# Side-chain requirements at a minibinder interface with MqsA

A tyrosine stands at the centre of the site considered here, where a helix of the bacterial antitoxin MqsA meets neighbouring strands and loops. A helical minibinder of 92 residues is set against this surface. All structures and binding effects described are computed, and however plausible, none has been measured.

Target sequence: MKHFCLQCDDGTELVHERRDLSIHADEYVDNVAQVSGWHCPVCGECEFDAGEGARYTQALAALRAKANEQRAAAIRATCKNLGLRQAEAGRLLGGGA

Starting binder: MSKEELIEKIKELAEENPISPEVDYYKAFLADIAIELLDEGKTVEEIVEVLEEAYKEIVKIYKERGSPESQDDMFILRNHLKNILEAIEEAQ

This is the structural model for those sequences.
């Protein structure tokens, strides 16, 4: 059975191999090692072999969860700093904490 | 597998491993198209053709953005397309 790259959509054939795939979330980059499947030599599209798509998806979900937690932590830190500055201003103006 | 069981399987595939609002939307979109075509009595070949075209239109949207995260999203959606088509083919 022939495997054609849908992303290229020009008759480019996929090649069955194991290839490392990068995953990205915000500034974080990670690698999913030796993904077995039909890979496009032009654009990098992959038709995953059985079980490989789940492995890839789980790795990407974990990276995105890490990025989301880091963003949430940064937001919480900003809110705490604003609250501290407001409390400090209140003490200087005679309000107090 | 009955048509009703196949439709339920396709719905389950769309809900597995939620990753982001946009990707989850496209997964549901592809699943809804497949379910509608099954309800209309379309052949496997007809369903494959429509779903592949829908995926290609989504690819155009992602390629216009060009971010590294776009390729990651397209990998998820390509795998989802494969899972839907395999479920349909296995049910014949």
């Amino acid at each position: 059975m022939k495997h054609f790259c849908l992303q290229c959509d020009d008759g480019t054939e996929l090649v069955h191999e194991r290839r490392d795939l990068s995953i990205h979330a915000d500034e974080y980059v990670d690698n999913v090692a030796q993904v077995s499947g039909w890979h496009c030599p032009v654009c990098g599209e992959c038709e995953f072999d059985a079980g490989e798509g789940a492995r890839y998806t789980q790795a990407l979900a974990a990276l995105r969860a890490k990025a989301n937690e880091q963003r949430a932590a940064a937001i919480r830190a900003t809110c705490k700093n604003l609250g501290l500055r407001q409390a400090e201003a209140g003490r200087l103006l005679g309000g107090g904490a | 597998m009955s048509k009703e069981e196949l439709i339920e399987k396709i719905k389950e595939l769309a809900e597995e491993n939620p990753i982001s609002p946009e990707v989850d939307y496209y997964k549901a979109f592809l699943a809804d198209i497949a379910i509608e075509l099954l309800d209309e009595g379309k052949t496997v070949e007809e369903i494959v053709e429509v779903l592949e075209e829908a995926y290609k239109e989504i690819v155009k949207i992602y390629k216009e953005r060009g971010s590294p995260e776009s390729q990651d999203d397209m990998f998820i959606l390509r795998n989802h397309l494969k899972n839907i088509l395999e479920a349909i083919e296995e049910a014949q």

The binder's helix 4 lies across that tyrosine, Tyr56, and the nearby Phe48 and Leu60. Helix 3 faces the target loop bearing Leu6, Gln7 and Asp9, while a binder loop meets the target helix between Thr57 and Arg64. All edits are to the binder, and each mutant is compared with its parent, the best design up to that point.

## 1. N79I

N79I, in helix 4, is predicted to be beneficial. Asn79 lies against the target's Phe48 and Gly53; isoleucine keeps these contacts and also reaches Tyr56. A branched hydrocarbon probably suits this aromatic patch better than a polar amide. Elsewhere, binder Lys82 gains a hydrogen bond to the Phe48 backbone, while binder Asp72 loses one to Tyr56. The mutant becomes the parent.

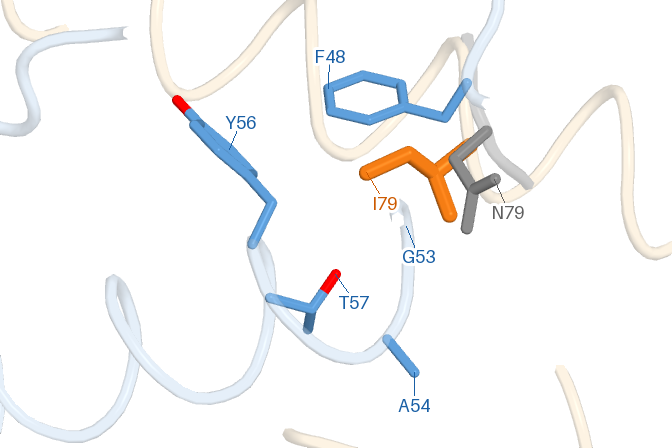
N79I beside Phe48, Gly53 and Tyr56, with the old side chain in gray, the new one in orange and target residues in blue. Dashes in these pictures mark polar contacts in a single prediction; the discussion ignores those that don't recur across predictions.

## 2. I19F and E69R

With I19F in a loop and E69R in helix 4, predicted affinity is lower. Phe19 retains isoleucine's contacts with the target's Leu60, Ala61 and Arg64 and adds Thr57. Arg69 removes the like-charge pairing with the target's Asp26, but gives up glutamate's hydrogen bond to that residue's backbone and only grazes His24. The lost bond may matter, although the edits cannot be separated. Neither is kept.

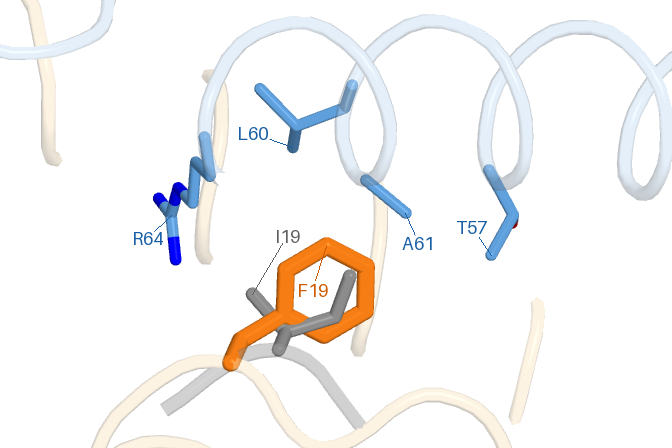
I19F with the target's Thr57, Leu60, Ala61 and Arg64.

## 3. D72H

D72H, in helix 4, is expected to reduce affinity. Asp72 rests against the target's Ile23 and Leu60 and hydrogen-bonds to both the backbone and side chain of His24. Histidine makes no lasting contact, and the binder adopts another pose. The bulkier ring apparently cannot replace a compact carboxylate at this strand, and the parent stands.

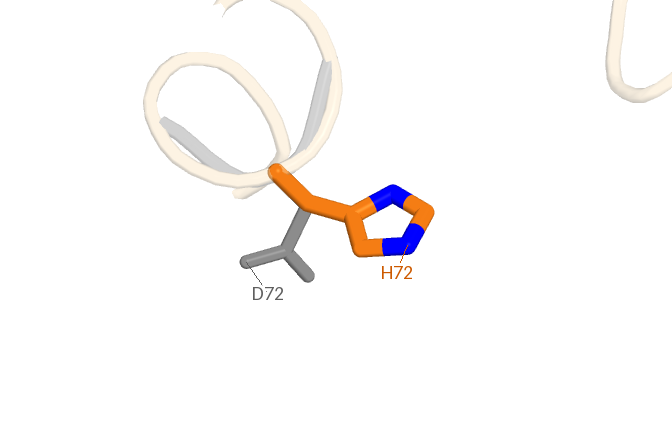
D72H, with the old binder laid onto the new pose and no target residue near enough to draw.

## 4. D72P

Predicted affinity is lower for D72P, at the same position. Proline has no polar side chain with which to preserve the bonds to the target's His24, and it can distort a helix. It loses hold of the target and the pose changes, so Asp72 stays.

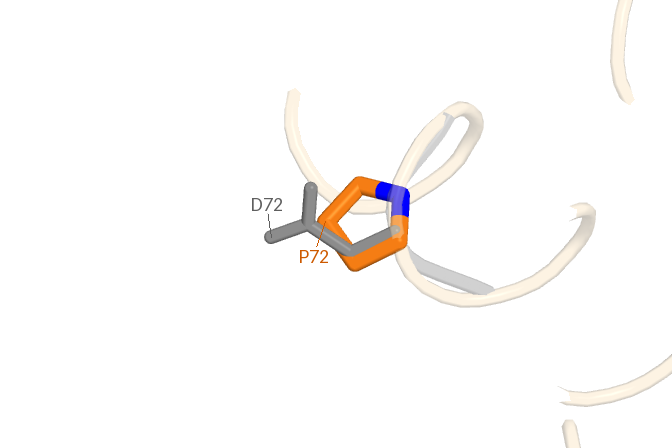
D72P, with the old binder superposed on the new pose and no target residue in range.

## 5. E69D and I79N

Together, the helix 4 edits E69D and I79N are predicted to be strongly deleterious. The shorter Asp69 keeps its charge but loses the bond to the target's Asp26 backbone, merely brushing His24 and Arg64. Asn79 reverses the first edit and no longer reaches Tyr56. Mutant 1 suggests that this reversal explains part of the decline; the share due to Asp69 is uncertain. Both are discarded.

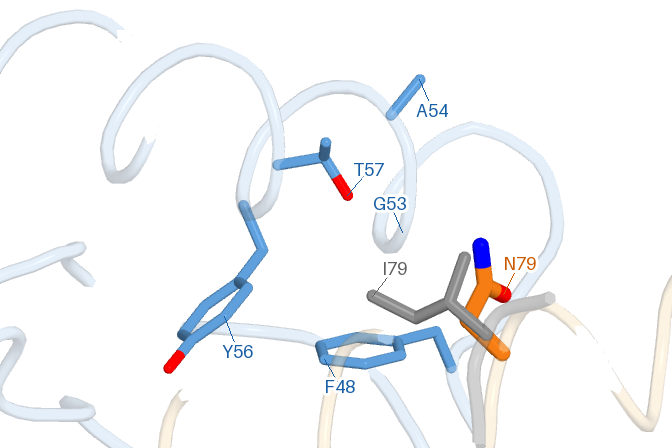
I79N with the target's Phe48, Gly53 and Tyr56.

## 6. V59A

V59A, in helix 3, is predicted to be neutral. Valine leans on the target's Gln7, which alanine scarcely reaches, and binder Ile19 also slips off the target's Leu60. These contacts seem to contribute little. With nothing gained, the parent is retained.

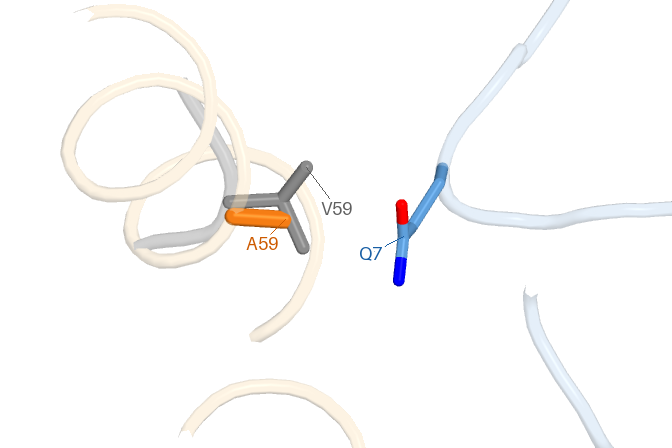
V59A beside the target's Gln7.

## 7. E69A and I79L

Combining E69A and I79L in helix 4 is expected to reduce affinity sharply. Ala69 cannot hydrogen-bond to the target's Asp26 through its side chain and makes only a glancing contact with His24. Leu79 still meets Phe48 and Gly53 but misses Tyr56. Since leucine is about as hydrophobic as isoleucine, shape may matter here, though the effect of Ala69 is mixed in. Neither edit is carried forward.

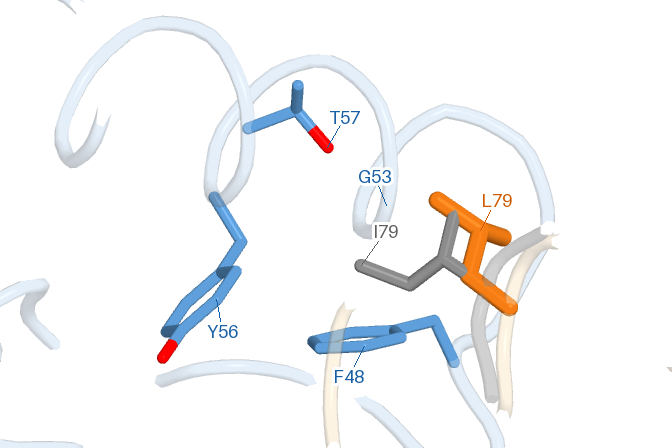
I79L with the target's Phe48, Gly53 and Tyr56.

## 8. S20Q and M74H

Predicted affinity is lower with S20Q in a loop and M74H in helix 4. Serine and glutamine alike sit at the fringe of the target's Arg64. His74 exchanges methionine's contact with Gln7 for a hydrogen bond to Glu45, and binder Arg78 leaves the target's Leu6. The new bond may not repay the lost packing, but neither edit is tested alone. The parent is unchanged.

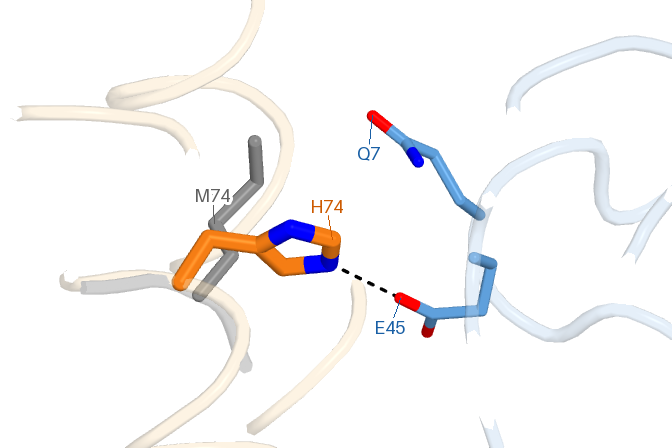
M74H with the target's Gln7 and Glu45.

## 9. S20N and E69K

The loop edit S20N, paired with E69K in helix 4, is predicted to be deleterious. Asn20 remains marginal to the target's Arg64. Lys69 lies along His24, Ala25 and Asp26 but lacks glutamate's backbone hydrogen bond. As in mutant 2, a positive charge near Asp26 brings no salt bridge and no net gain, although a second edit again clouds the comparison. Both edits are dropped.

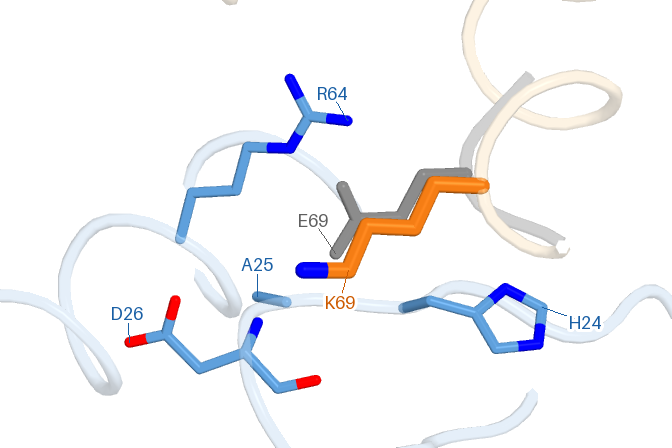
E69K with the target's His24, Ala25 and Asp26.

## 10. K63N

K63N, in helix 3, is expected to reduce affinity. Lys63 lies against the target's Gln7 and donates a hydrogen bond to its backbone. Asparagine can also donate such bonds but is probably too short: it makes no persistent contact, and the binder settles differently. Lysine is retained.

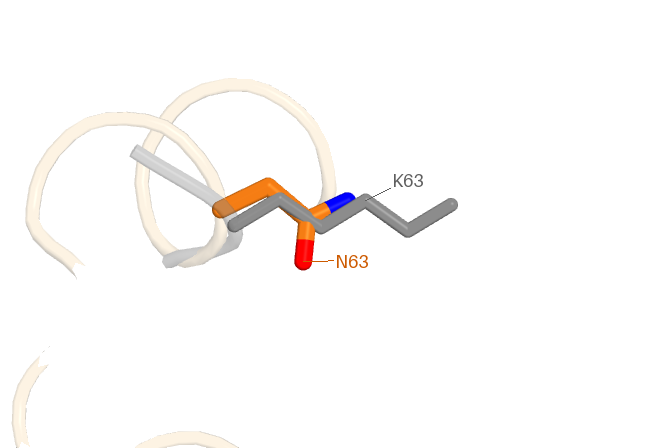
K63N, with the old binder laid onto the new pose and no target residue close enough to show.

## 11. F75L

Predicted affinity is higher with F75L, in helix 4. Leucine gives up phenylalanine's contacts with the target's Leu21 and Gly44 while keeping Glu45, Cys46, Phe48 and Tyr56. Around it, binder Gln71 gains a hydrogen bond to the Gly44 backbone, binder Asp72 forms a salt bridge with Arg64, and binder Tyr55 rests against Gln7. The smaller hydrophobic side chain may let its neighbours seat more closely. This mutant becomes the parent.

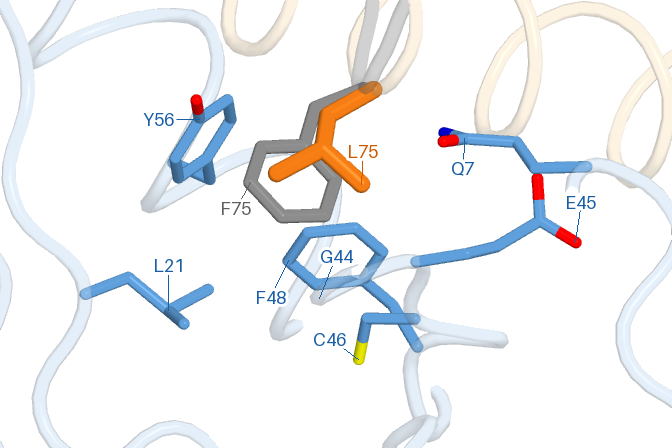
F75L among the target's Leu21, Gly44, Glu45, Cys46, Phe48 and Tyr56.

## 12. R78T

R78T, in helix 4, is predicted to be strongly deleterious. Arginine stretches past the target's Leu6 and Glu45 and forms a salt bridge with Glu47. Threonine makes none of these contacts, and the pose shifts. This acidic strand appears to call for the length and positive charge that threonine lacks, so Arg78 remains.

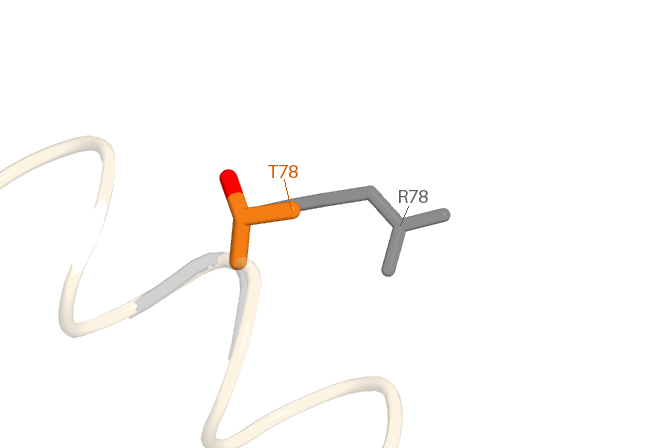
R78T, with the old binder superposed on the new pose and no target residue near enough to draw.

## 13. D72P

When D72P is made in the parent carrying Leu75, predicted affinity is much lower. Proline again disengages from the target, and the binder takes a different pose. Aspartate now has a salt bridge with the target's Arg64 to lose as well as its His24 bonds, which may explain the larger penalty than in mutant 4. The edit is rejected.

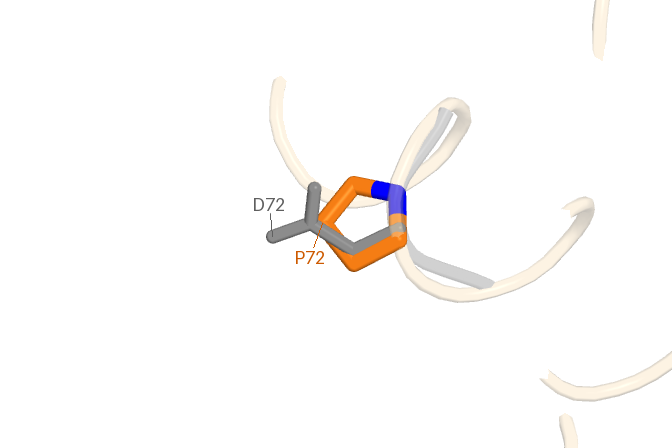
D72P, with the old binder laid onto the new pose and no target residue in range.

## 14. L30M and I61E

L30M in helix 2, together with I61E in helix 3, is expected to enhance affinity. Neither position makes a sustained contact with the target before or after, and binder Val59 loses its contact with the target's Gln7. The contacts do not explain the gain, nor can it be assigned to either edit. Both pass into the new parent.

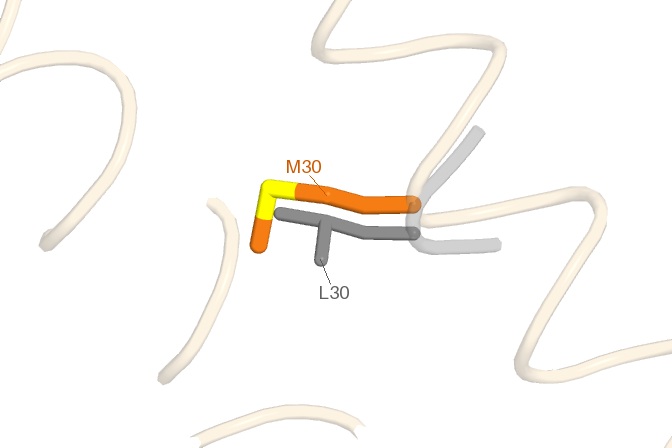
L30M, with no target residue close enough to show.

## 15. D72N and I79E

The helix 4 pair D72N and I79E is predicted to be deleterious. Asn72 keeps the hydrogen bond to the target's His24 backbone and gains one to Tyr56, but loses the His24 side-chain bond and the Arg64 salt bridge. Glu79 brings a charge against Phe48 and Gly53 while missing Tyr56. Either change could be costly, and neither is adopted.

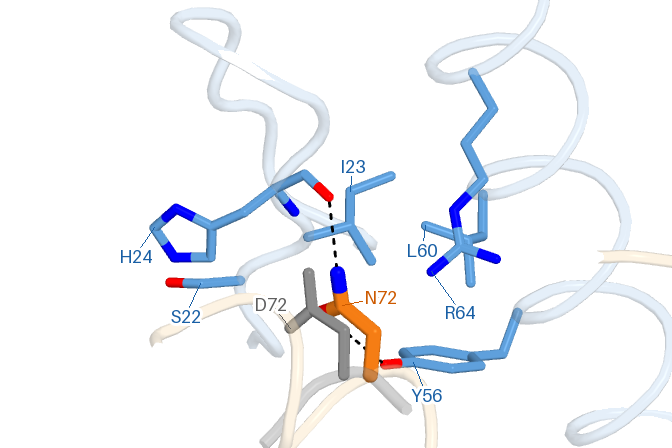
D72N with the target's Ile23, His24, Tyr56, Leu60 and Arg64.

## 16. I79K

Predicted affinity is lower for I79K, in helix 4. Lysine stays against the target's Phe48 and Gly53 but, like asparagine, leucine and glutamate, fails to engage Tyr56. The salt bridge from binder Asp72 to Arg64 also disappears. This single edit supports the inference that the patch prefers isoleucine's particular nonpolar shape, and Ile79 stays.

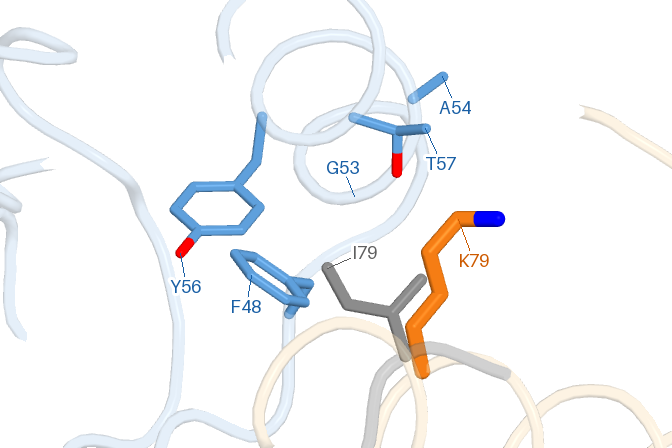
I79K beside the target's Phe48, Gly53 and Tyr56.

## 17. E52D and R78F

E52D in helix 3, combined with R78F in helix 4, is expected to reduce affinity greatly. In the parent, both positions touch the target's Leu6, and Arg78 now forms salt bridges with Glu45 and Glu47. The mutant cannot be placed reliably on the target, so its contacts are unknown. Loss of the positive charge is a plausible cause, consistent with mutant 12, but the shorter Asp52 may contribute. The parent is kept.

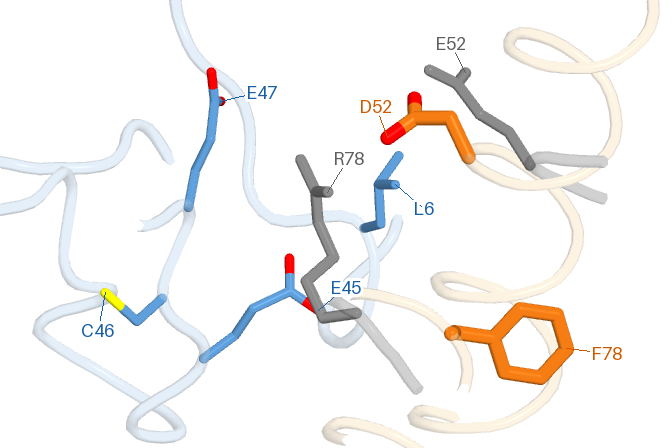
R78F and E52D, laid onto the earlier design's pose, with the target's Leu6, Glu45 and Glu47.

## 18. Y55V

Y55V, in helix 3, is predicted to be deleterious. Tyrosine lies against the target's Leu6, Gln7 and Glu45 and hydrogen-bonds to the latter two. Valine, lacking both ring and hydroxyl, falls out of contact, and binder Glu52 and Lys56 lose their packing against Leu6 and Asp9, respectively. Tyr55 seems to support this edge of the interface and is retained.

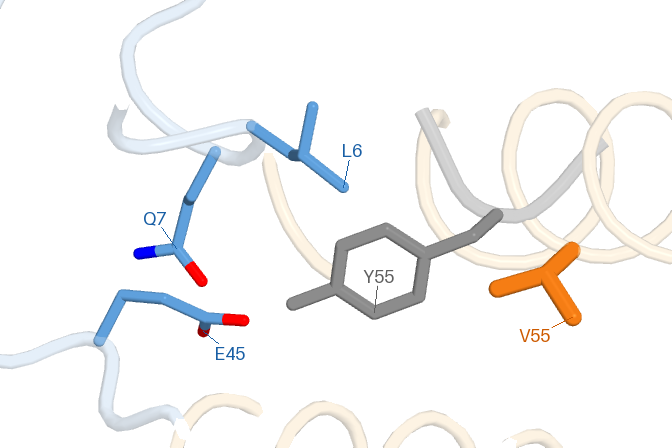
Y55V with the target's Leu6, Gln7 and Glu45.

## 19. K56F and K82R

With K56F in helix 3 and K82R in helix 4, predicted affinity is much lower. Phe56 still touches the target's Asp9 but loses lysine's salt bridge to it and the contact with Leu6. Arg82 only skims Glu47 and Phe48, forfeiting the hydrogen bond to the Phe48 backbone. Each edit removes a polar interaction, so either or both may be responsible. Neither is kept.

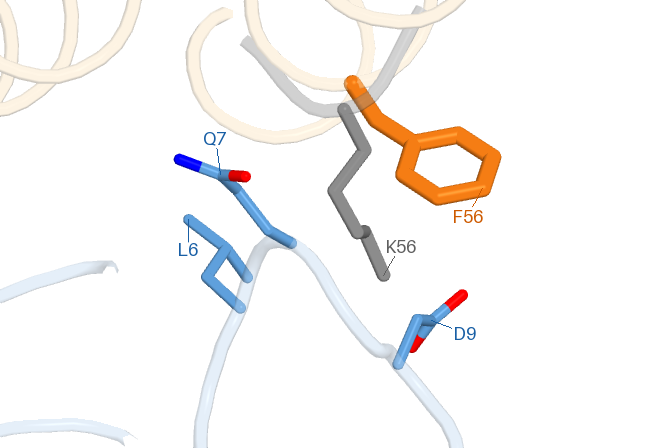
K56F with the target's Leu6, Gln7 and Asp9.

## The resulting design

The best design overall is mutant 14, carrying L30M, I61E, F75L and I79I's parent edit N79I. Its predicted affinity is much higher than that of the starting binder, and its interface is modelled with confidence.

Final binder: MSKEELIEKIKELAEENPISPEVDYYKAFMADIAIELLDEGKTVEEIVEVLEEAYKEIVKEYKERGSPESQDDMLILRIHLKNILEAIEEAQ

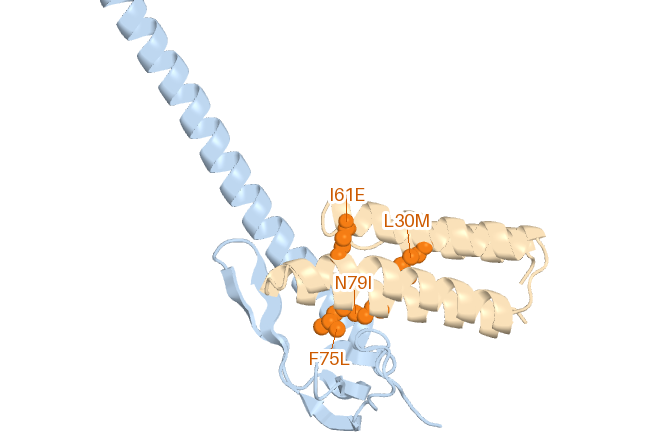
The final complex, with the target in pale blue, the binder in pale orange and side chains that differ from the start as orange spheres.

## What the target asks of a binder

The predictions favor a closely fitted hydrophobic centre on helix 4. Binder Leu75 and Ile79 cover the target's Phe48 and Tyr56, alongside the untested Ile76. Leucine is preferred to phenylalanine at position 75, and only isoleucine, among the residues tried at 79, reaches Tyr56.

Around this centre, they favor polar side chains of the right reach and charge. Binder Asp72 engages His24 and Arg64, while Arg78 pairs with Glu45 and Glu47. On helix 3, Tyr55 links Gln7 and Glu45, and Lys63 reaches the Gln7 backbone. Paired edits give more tentative support to keeping binder Glu69, Met74, Lys56 and Lys82. Position 59 tolerates alanine, and the predicted benefit of Met30 with Glu61 remains unexplained.

The changes to avoid, on these predictions, are proline or histidine at binder position 72, polar or charged residues at 79, loss of arginine at 78, and short side chains at 55 or 63.